Side-chain replacements in a minibinder against a polymerase nucleotidyl transferase domain

The most distinctive residue of this site is a strand leucine that offers a binder both its side chain for packing and its backbone for hydrogen bonding. It belongs to a polymerase nucleotidyl transferase domain-containing protein from Pseudomonadota, the target of the 69-residue minibinder described here. All structures are computer models, and every effect on binding is predicted from them rather than measured.

Target sequence: MNADDQPALSKSTLLRQLGVSERDIEDVCSQYGIKRLTVFGSAARGEMRPDSDVDLMIEYSMNVQPSLGDLAEARDAFMRLFGGRDVDLTTPSILRNPYRRKAIEREKRELYAA

Starting binder sequence: GPPPKRETRIIPTPDFDLRLNVERMPDGEVFIYEIIGSRDGKTVVLRAFLPSTVPLSEIKDFVARRLAQ

Predicted structure:
Amino acid sequence: MNADDQPALSKSTLLRQLGVSERDIEDVCSQYGIKRLTVFGSAARGEMRPDSDVDLMIEYSMNVQPSLGDLAEARDAFMRLFGGRDVDLTTPSILRNPYRRKAIEREKRELYAA
Amino acid sequence: GPPPKRETRIIPTPDFDLRLNVERMPDGEVFIYEIIGSRDGKTVVLRAFLPSTVPLSEIKDFVARRLAQ
């Protein structure tokens, strides 16, 4: 057995790490008009600590324009879903920075796609 | 291109403290990544990546409503 062969983080491992089911994610995403949800950062790398934030990249469905209140409610919903952890909401626009794009593309994991 | 630069913008308001934490992208575009409002020991935080074109009046109204809750 090759001791250096570590399995890549599976979606089930990510969901377990976050303490959520696929259905939990699906319910929140559909409620808030989210067509794709991606996690990156320490959660995606399997390096979460008890106080780590959850970094989310959100793509909204076509014609959805959330108000700031809607974003706050969605953030509150994800925070509750993730056991009270802080949540940092981002959009694909963050990928305009080549340094951020390179790191995020390497580590990102999709949690939901409509 | 250079890494993004982060800075805090203090927004003058008559009724509460308001700060916007922003990030400047290498192409010069600025995004808000955190809105922080406070009054009388109560704090409102929205951590979301927003274009800087979001009207300041909308940000002030959002914060005022959440502080009033």

The leucine is target L89, and in the starting model its backbone pairs with those of binder R47 and F49. The R47 side chain forms salt bridges with target D53, D86 and D88. Binder strand 4 and helix 1 cover a helical surface made of target L68, G69, L71 and A72, while binder strands 2 and 3 face target S93, R96, N97 and R100. Each variant is made from, and compared with, the parent sequence, meaning the best design up to that point.

1. M25E, in binder strand 2, is predicted to bind more tightly than the starting design. The methionine rests against target N97, whereas the glutamate lies along target R100 and forms a salt bridge with it. Nearby, binder D27 gains contact with target Y99, and binder E29 exchanges its salt bridge to target R96 for a hydrogen bond to N97. An acidic side chain probably suits this arginine-bearing stretch better than a neutral one. M25E is carried forward.

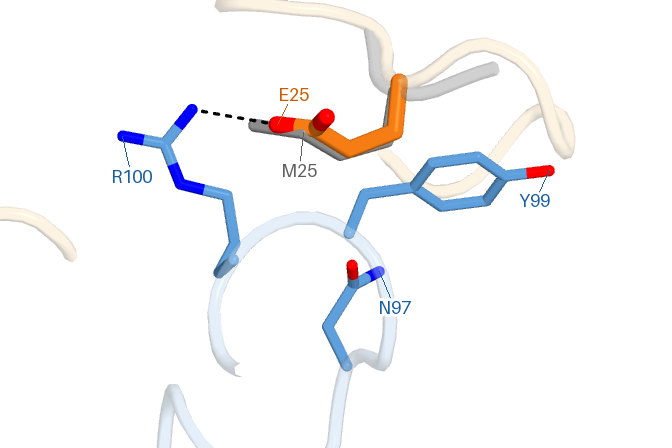
M25E near target N97, Y99 and R100, with the old binder laid onto the new pose, the old side chain in gray, the new one in orange and target residues in blue. Dashes in these pictures mark polar contacts in a single prediction; some don't hold up in repeat predictions, and the text doesn't count them.

2. F31D, in strand 3, is predicted to bind more weakly. In the parent sequence the ring touches target I94, N97 and R100, but the aspartate makes no lasting contact with the target. It is probably too short and polar to replace that packing, even with arginines close by. F31 is retained.

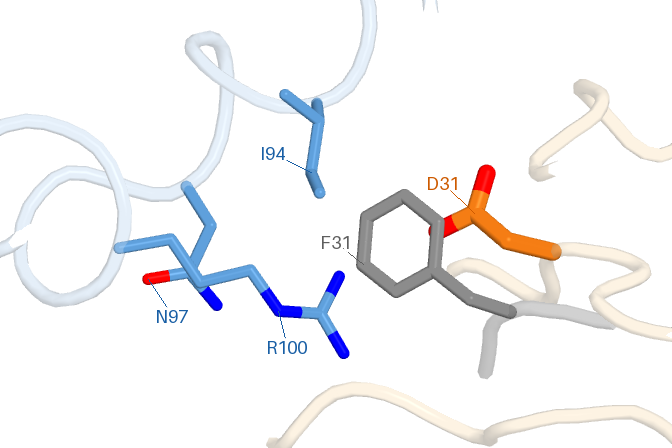
F31D with target I94, N97 and R100.

3. R47D+A48K+E58K is predicted to bind far more weakly. In the parent sequence, binder R47 pairs with the target's aspartate cluster, A48 sits against target L89, and E58 against target L68. The variant cannot be placed reliably on the target, so its contacts are unknown. An aspartate facing target D53, D86 and D88 would plausibly be repelled, but the effects of the three replacements cannot be separated. None is kept.

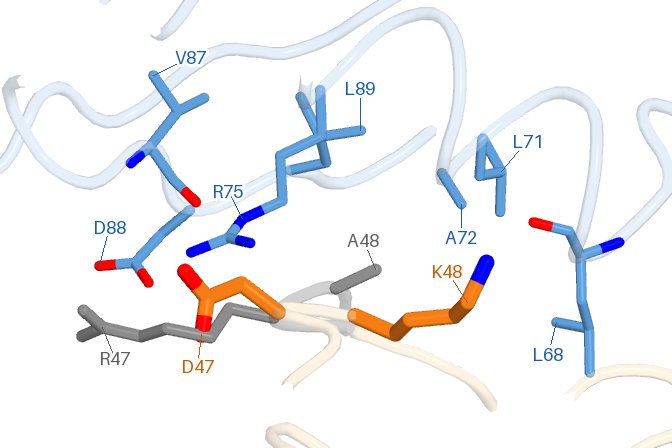
R47D+A48K, with the variant laid onto the earlier design's pose, beside target L68, L71, A72, R75, V87, D88 and L89.

4. E25D leaves predicted binding essentially unchanged. The shorter acid loses the packing and salt bridge with target R100 and only grazes target N97. This tolerance suggests that a negative charge near the basic patch matters more than one particular ion pair. The parent sequence keeps E25.

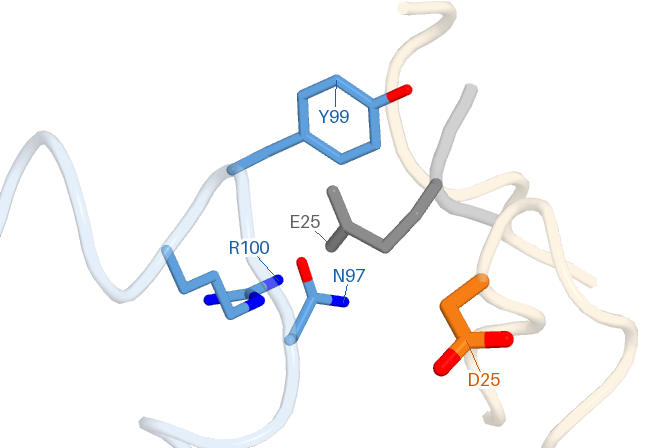
E25D with target N97, Y99 and R100.

5. With E25K, the design is predicted to bind far more weakly. The lysine lies against target N97, the salt bridge to target R100 is gone, and binder R6 now sits close to that same arginine. The charge reversal probably turns attraction to this part of the target into repulsion, which fits the tolerance of aspartate. The replacement is discarded.

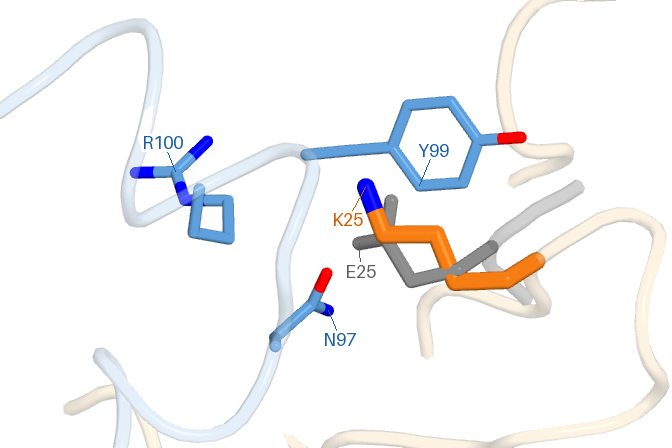
E25K with target N97, Y99 and R100.

6. R66K, in helix 1, is predicted to bind more weakly. The arginine forms a salt bridge with target D76, which the lysine scarcely reaches. Because the charge is the same, the difference probably lies in arginine's greater length and its broad guanidinium group, which is well shaped to meet a carboxylate. R66 stays.

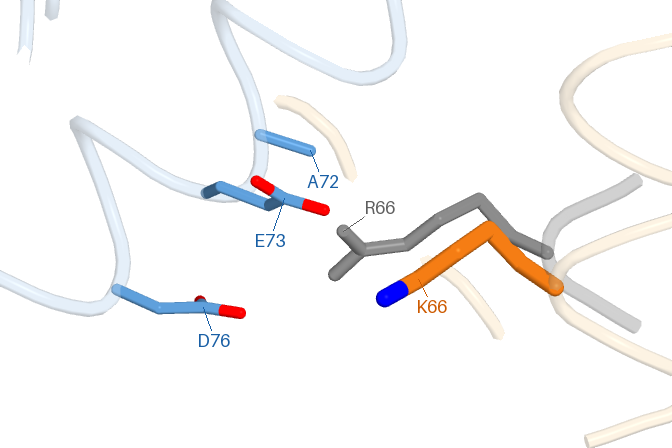
R66K with target A72, E73 and D76.

7. I35F, in strand 3, gives a variant predicted to bind far more weakly. The isoleucine only brushes target L68, and the phenylalanine makes fuller contact with it. Elsewhere, however, binder D27, E29 and F31 lose their respective contacts with target Y99, N97 and I94. The local contact does not explain the result, although a bulkier ring might shift the way the binder's strands sit on the target. I35 is retained.

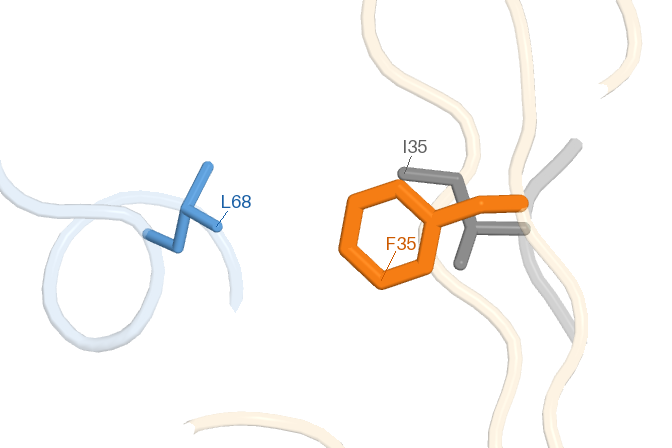
I35F with target L68.

8. N21H+E29T+F49G is predicted to bind far more weakly. Binder position 21 has no stable target contact before or after, and T29 lacks the hydrogen bond that E29 makes to target N97. Binder G49 preserves the backbone pairing with target L89 but has no side chain to cover target I94 and R100. Lost packing and a more flexible loop are plausible causes, though no single replacement is isolated. The parent sequence is unchanged.

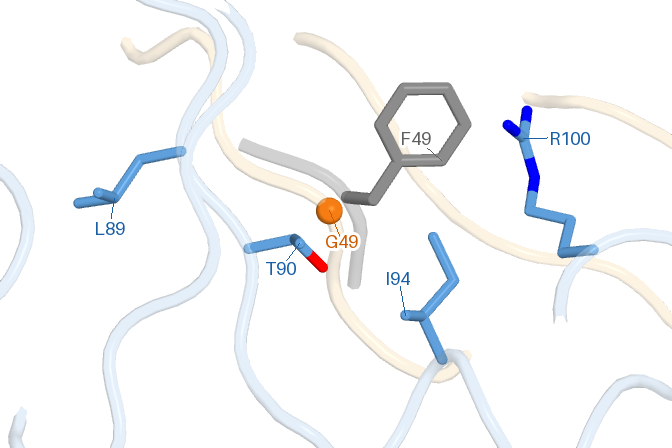
F49G with target L89, T90, I94 and R100.

9. The helix 1 variant F62W is predicted to bind far more weakly. Phenylalanine fits over target L68, G69 and A72, whereas tryptophan touches L68 and A72 but leaves G69. Binder E58 gains a hydrogen bond to the backbone of target L68, yet binder E25 loses its salt bridge to target R100. The small glycine and alanine let a ring approach the target helix closely, and the larger indole may not fit there without displacing the binder. F62 is kept.

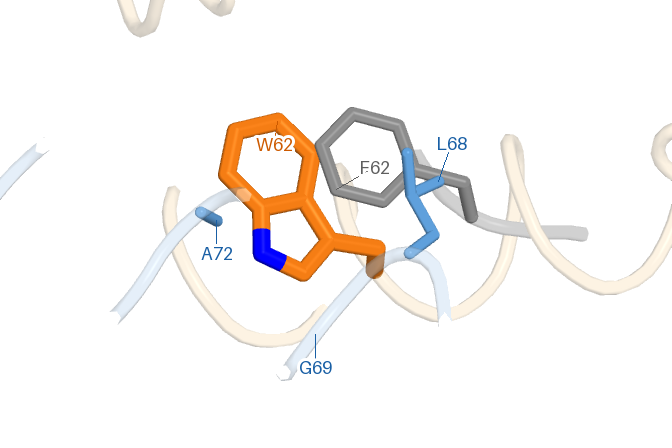
F62W with target L68, G69 and A72.

10. R47S+A48I+F62Y is predicted to bind far more weakly. Binder S47 makes a backbone hydrogen bond with target R75, but the salt bridges to target D53, D86 and D88 disappear, as does this position's pairing with target L89. Binder I48 touches target L71 as well as L89, and Y62 covers the same residues as the phenylalanine. The loss of R47 is the most conspicuous change, although the other replacements may contribute. None is carried forward.

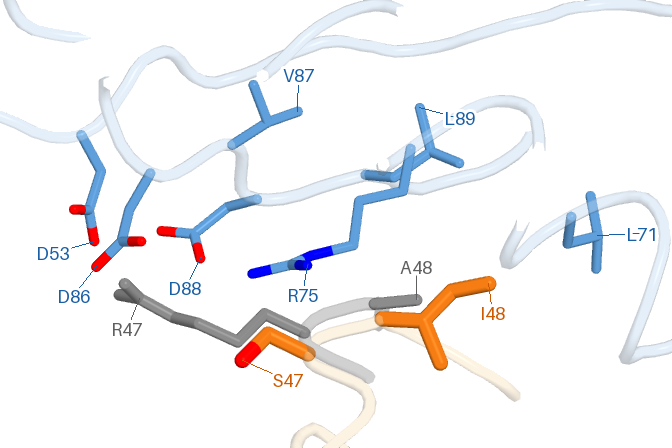
R47S+A48I with target D53, L71, R75, D86, V87, D88 and L89.

11. F49R, in the loop after strand 4, is predicted to bind more tightly. Like the phenylalanine, the arginine pairs with the backbone of target L89 and lies against target I94. It also contacts target T90 and forms a hydrogen bond to target S93. Its long aliphatic stem seems to replace the ring's packing while its tip adds a polar interaction, apparently outweighing the nearby positive charge of target R100. Elsewhere, the hydrogen bond to target N97 passes from binder E29 to E25, and E29 pairs with target R96 again. F49R joins M25E in the parent sequence.

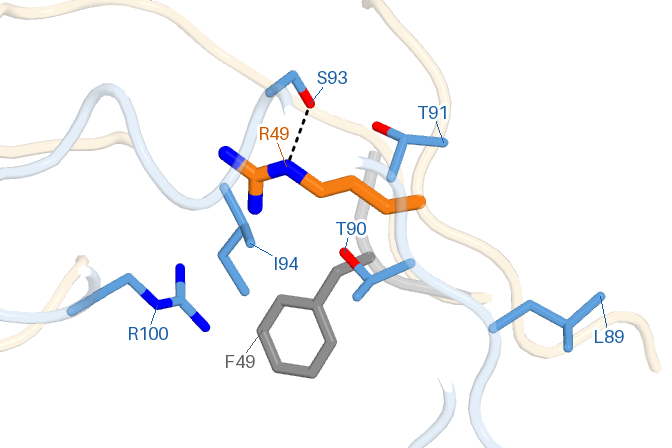
F49R with target L89, T90, T91, S93, I94 and R100.

12. E25L is predicted to bind more weakly. The leucine settles against target R96 and N97 but cannot make the glutamate's hydrogen bond to N97 or its salt bridge to target R100. Binder E23 also loses its salt bridge to R100. As with the original methionine, nonpolar contact appears to be worth less here than negative charge. E25 stays.

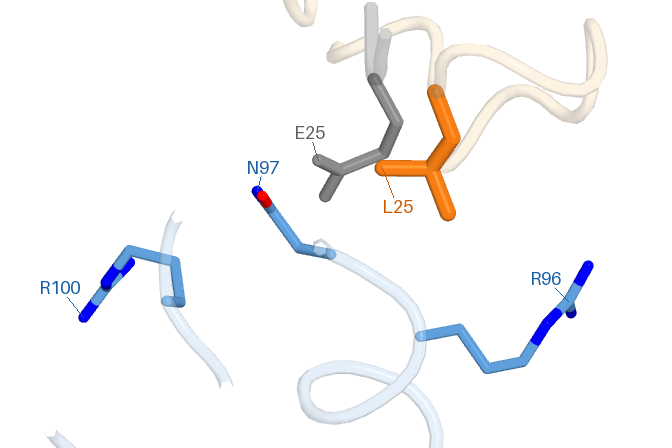
E25L with target R96, N97 and R100.

13. With F31Y+V45N+A48H, the design is predicted to bind more tightly. Binder Y31 keeps the ring's current contact with target S93 and adds a hydrogen bond to target R96, which loses its salt bridge to binder E29. Binder N45 forms a hydrogen bond to target R75, a residue the valine hardly meets. Binder H48 retains the alanine's contact with target L89, extends to target L71 and hydrogen bonds to target Y60. Each replacement supplies a polar group beside a suitable partner, but their individual contributions are unknown. All three are carried forward.

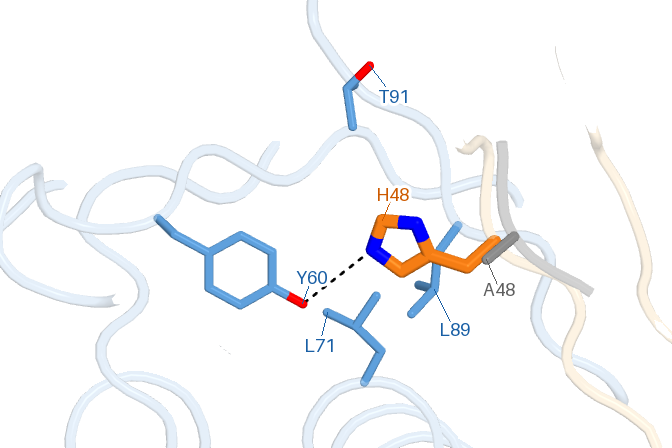
A48H with target Y60, L71, L89 and T91.

14. R49K is predicted to bind more weakly. The lysine preserves the backbone pairing with target L89, the contact with T90 and the hydrogen bond to S93, but it no longer touches target I94. The salt bridge between binder E25 and target R100 is lost as well. Phenylalanine offers the I94 contact and lysine the S93 bond, so arginine may be favored because it provides both. R49 is retained.

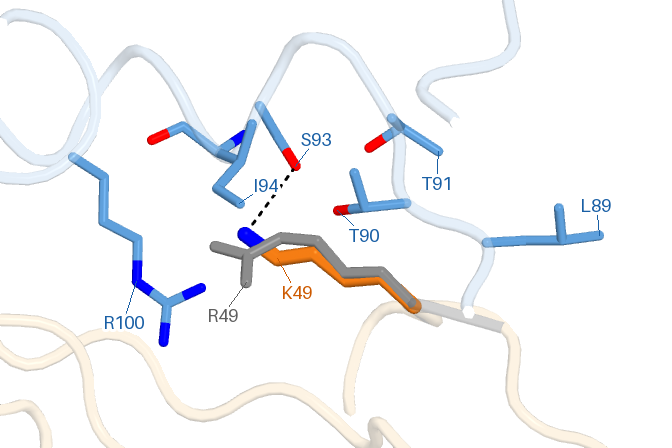
R49K with target L89, T90, T91, S93, I94 and R100.

15. N45R, in strand 4, is predicted to bind about as tightly as the parent sequence. The asparagine's hydrogen bond to target R75 gives way to one made through the backbone. The arginine gains a salt bridge to target D86 but also brings its positive charge close to R75, and these effects may cancel. N45 stays.

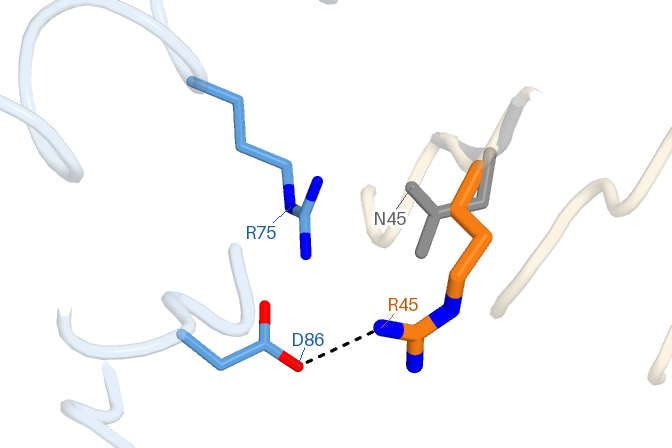
N45R with target R75 and D86.

16. I59L, in helix 1, makes no appreciable difference to predicted binding. Both side chains have only glancing contact with target L68, so exchanging one for the other, with the same size and nonpolar character, probably changes little at the interface. The parent sequence keeps I59.

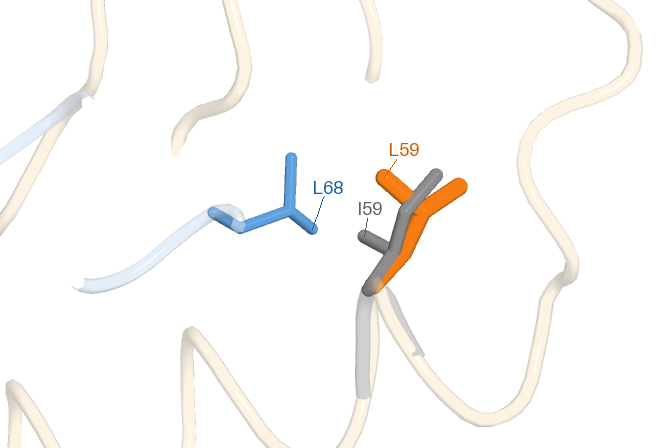
I59L with target L68.

17. P2Q+E29K+R49Q is predicted to bind more weakly. Binder Q2 gives up the proline's contact with target Y99. Binder K29 places a positive charge near target R96, which the glutamate only skims. Binder Q49 maintains the interactions with target L89, T90 and S93 and adds hydrogen bonding to target T91, but it loses contact with target I94. Lost packing and charge repulsion could both contribute, and this variant cannot distinguish them. The replacements are not kept.

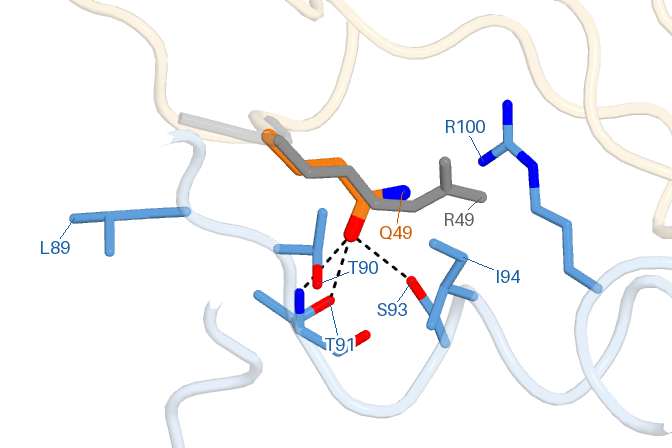
R49Q with target L89, T90, T91, S93, I94 and R100.

The best design overall is variant 13, which carries M25E+F31Y+V45N+A48H+F49R. It is predicted to bind far more tightly than the starting design, and its interface is modelled with confidence.

Final binder sequence: GPPPKRETRIIPTPDFDLRLNVEREPDGEVYIYEIIGSRDGKTVNLRHRLPSTVPLSEIKDFVARRLAQ

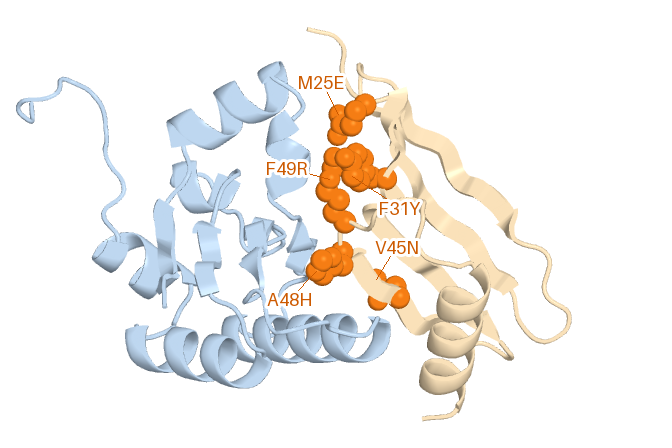
The whole final complex, with the target in pale blue, the binder in pale orange and the side chains that differ from the start as orange spheres.

The predictions favor a binder that pairs its backbone with target L89 through positions 47 and 49, with arginine at both. Binder R47 engages target D53, D86 and D88, although it is only ever replaced alongside other residues. Binder R49 combines packing against target T90 and I94 with a hydrogen bond to S93. Binder Y31, N45 and H48 are favored as a group, offering hydrogen bonds to target R96, R75 and Y60, respectively.

On the flanks, the models favor an acidic side chain at binder position 25, near target N97 and R100, and an arginine at position 66 to reach target D76. The target's surface from L68 to A72 is covered largely by nonpolar residues, namely binder L46, L50 and F62. The predictions argue against a positive or nonpolar residue at binder position 25, a small acid in place of the ring at 31, lysine in place of arginine at 49 or 66, and the added bulk of phenylalanine at 35 or tryptophan at 62.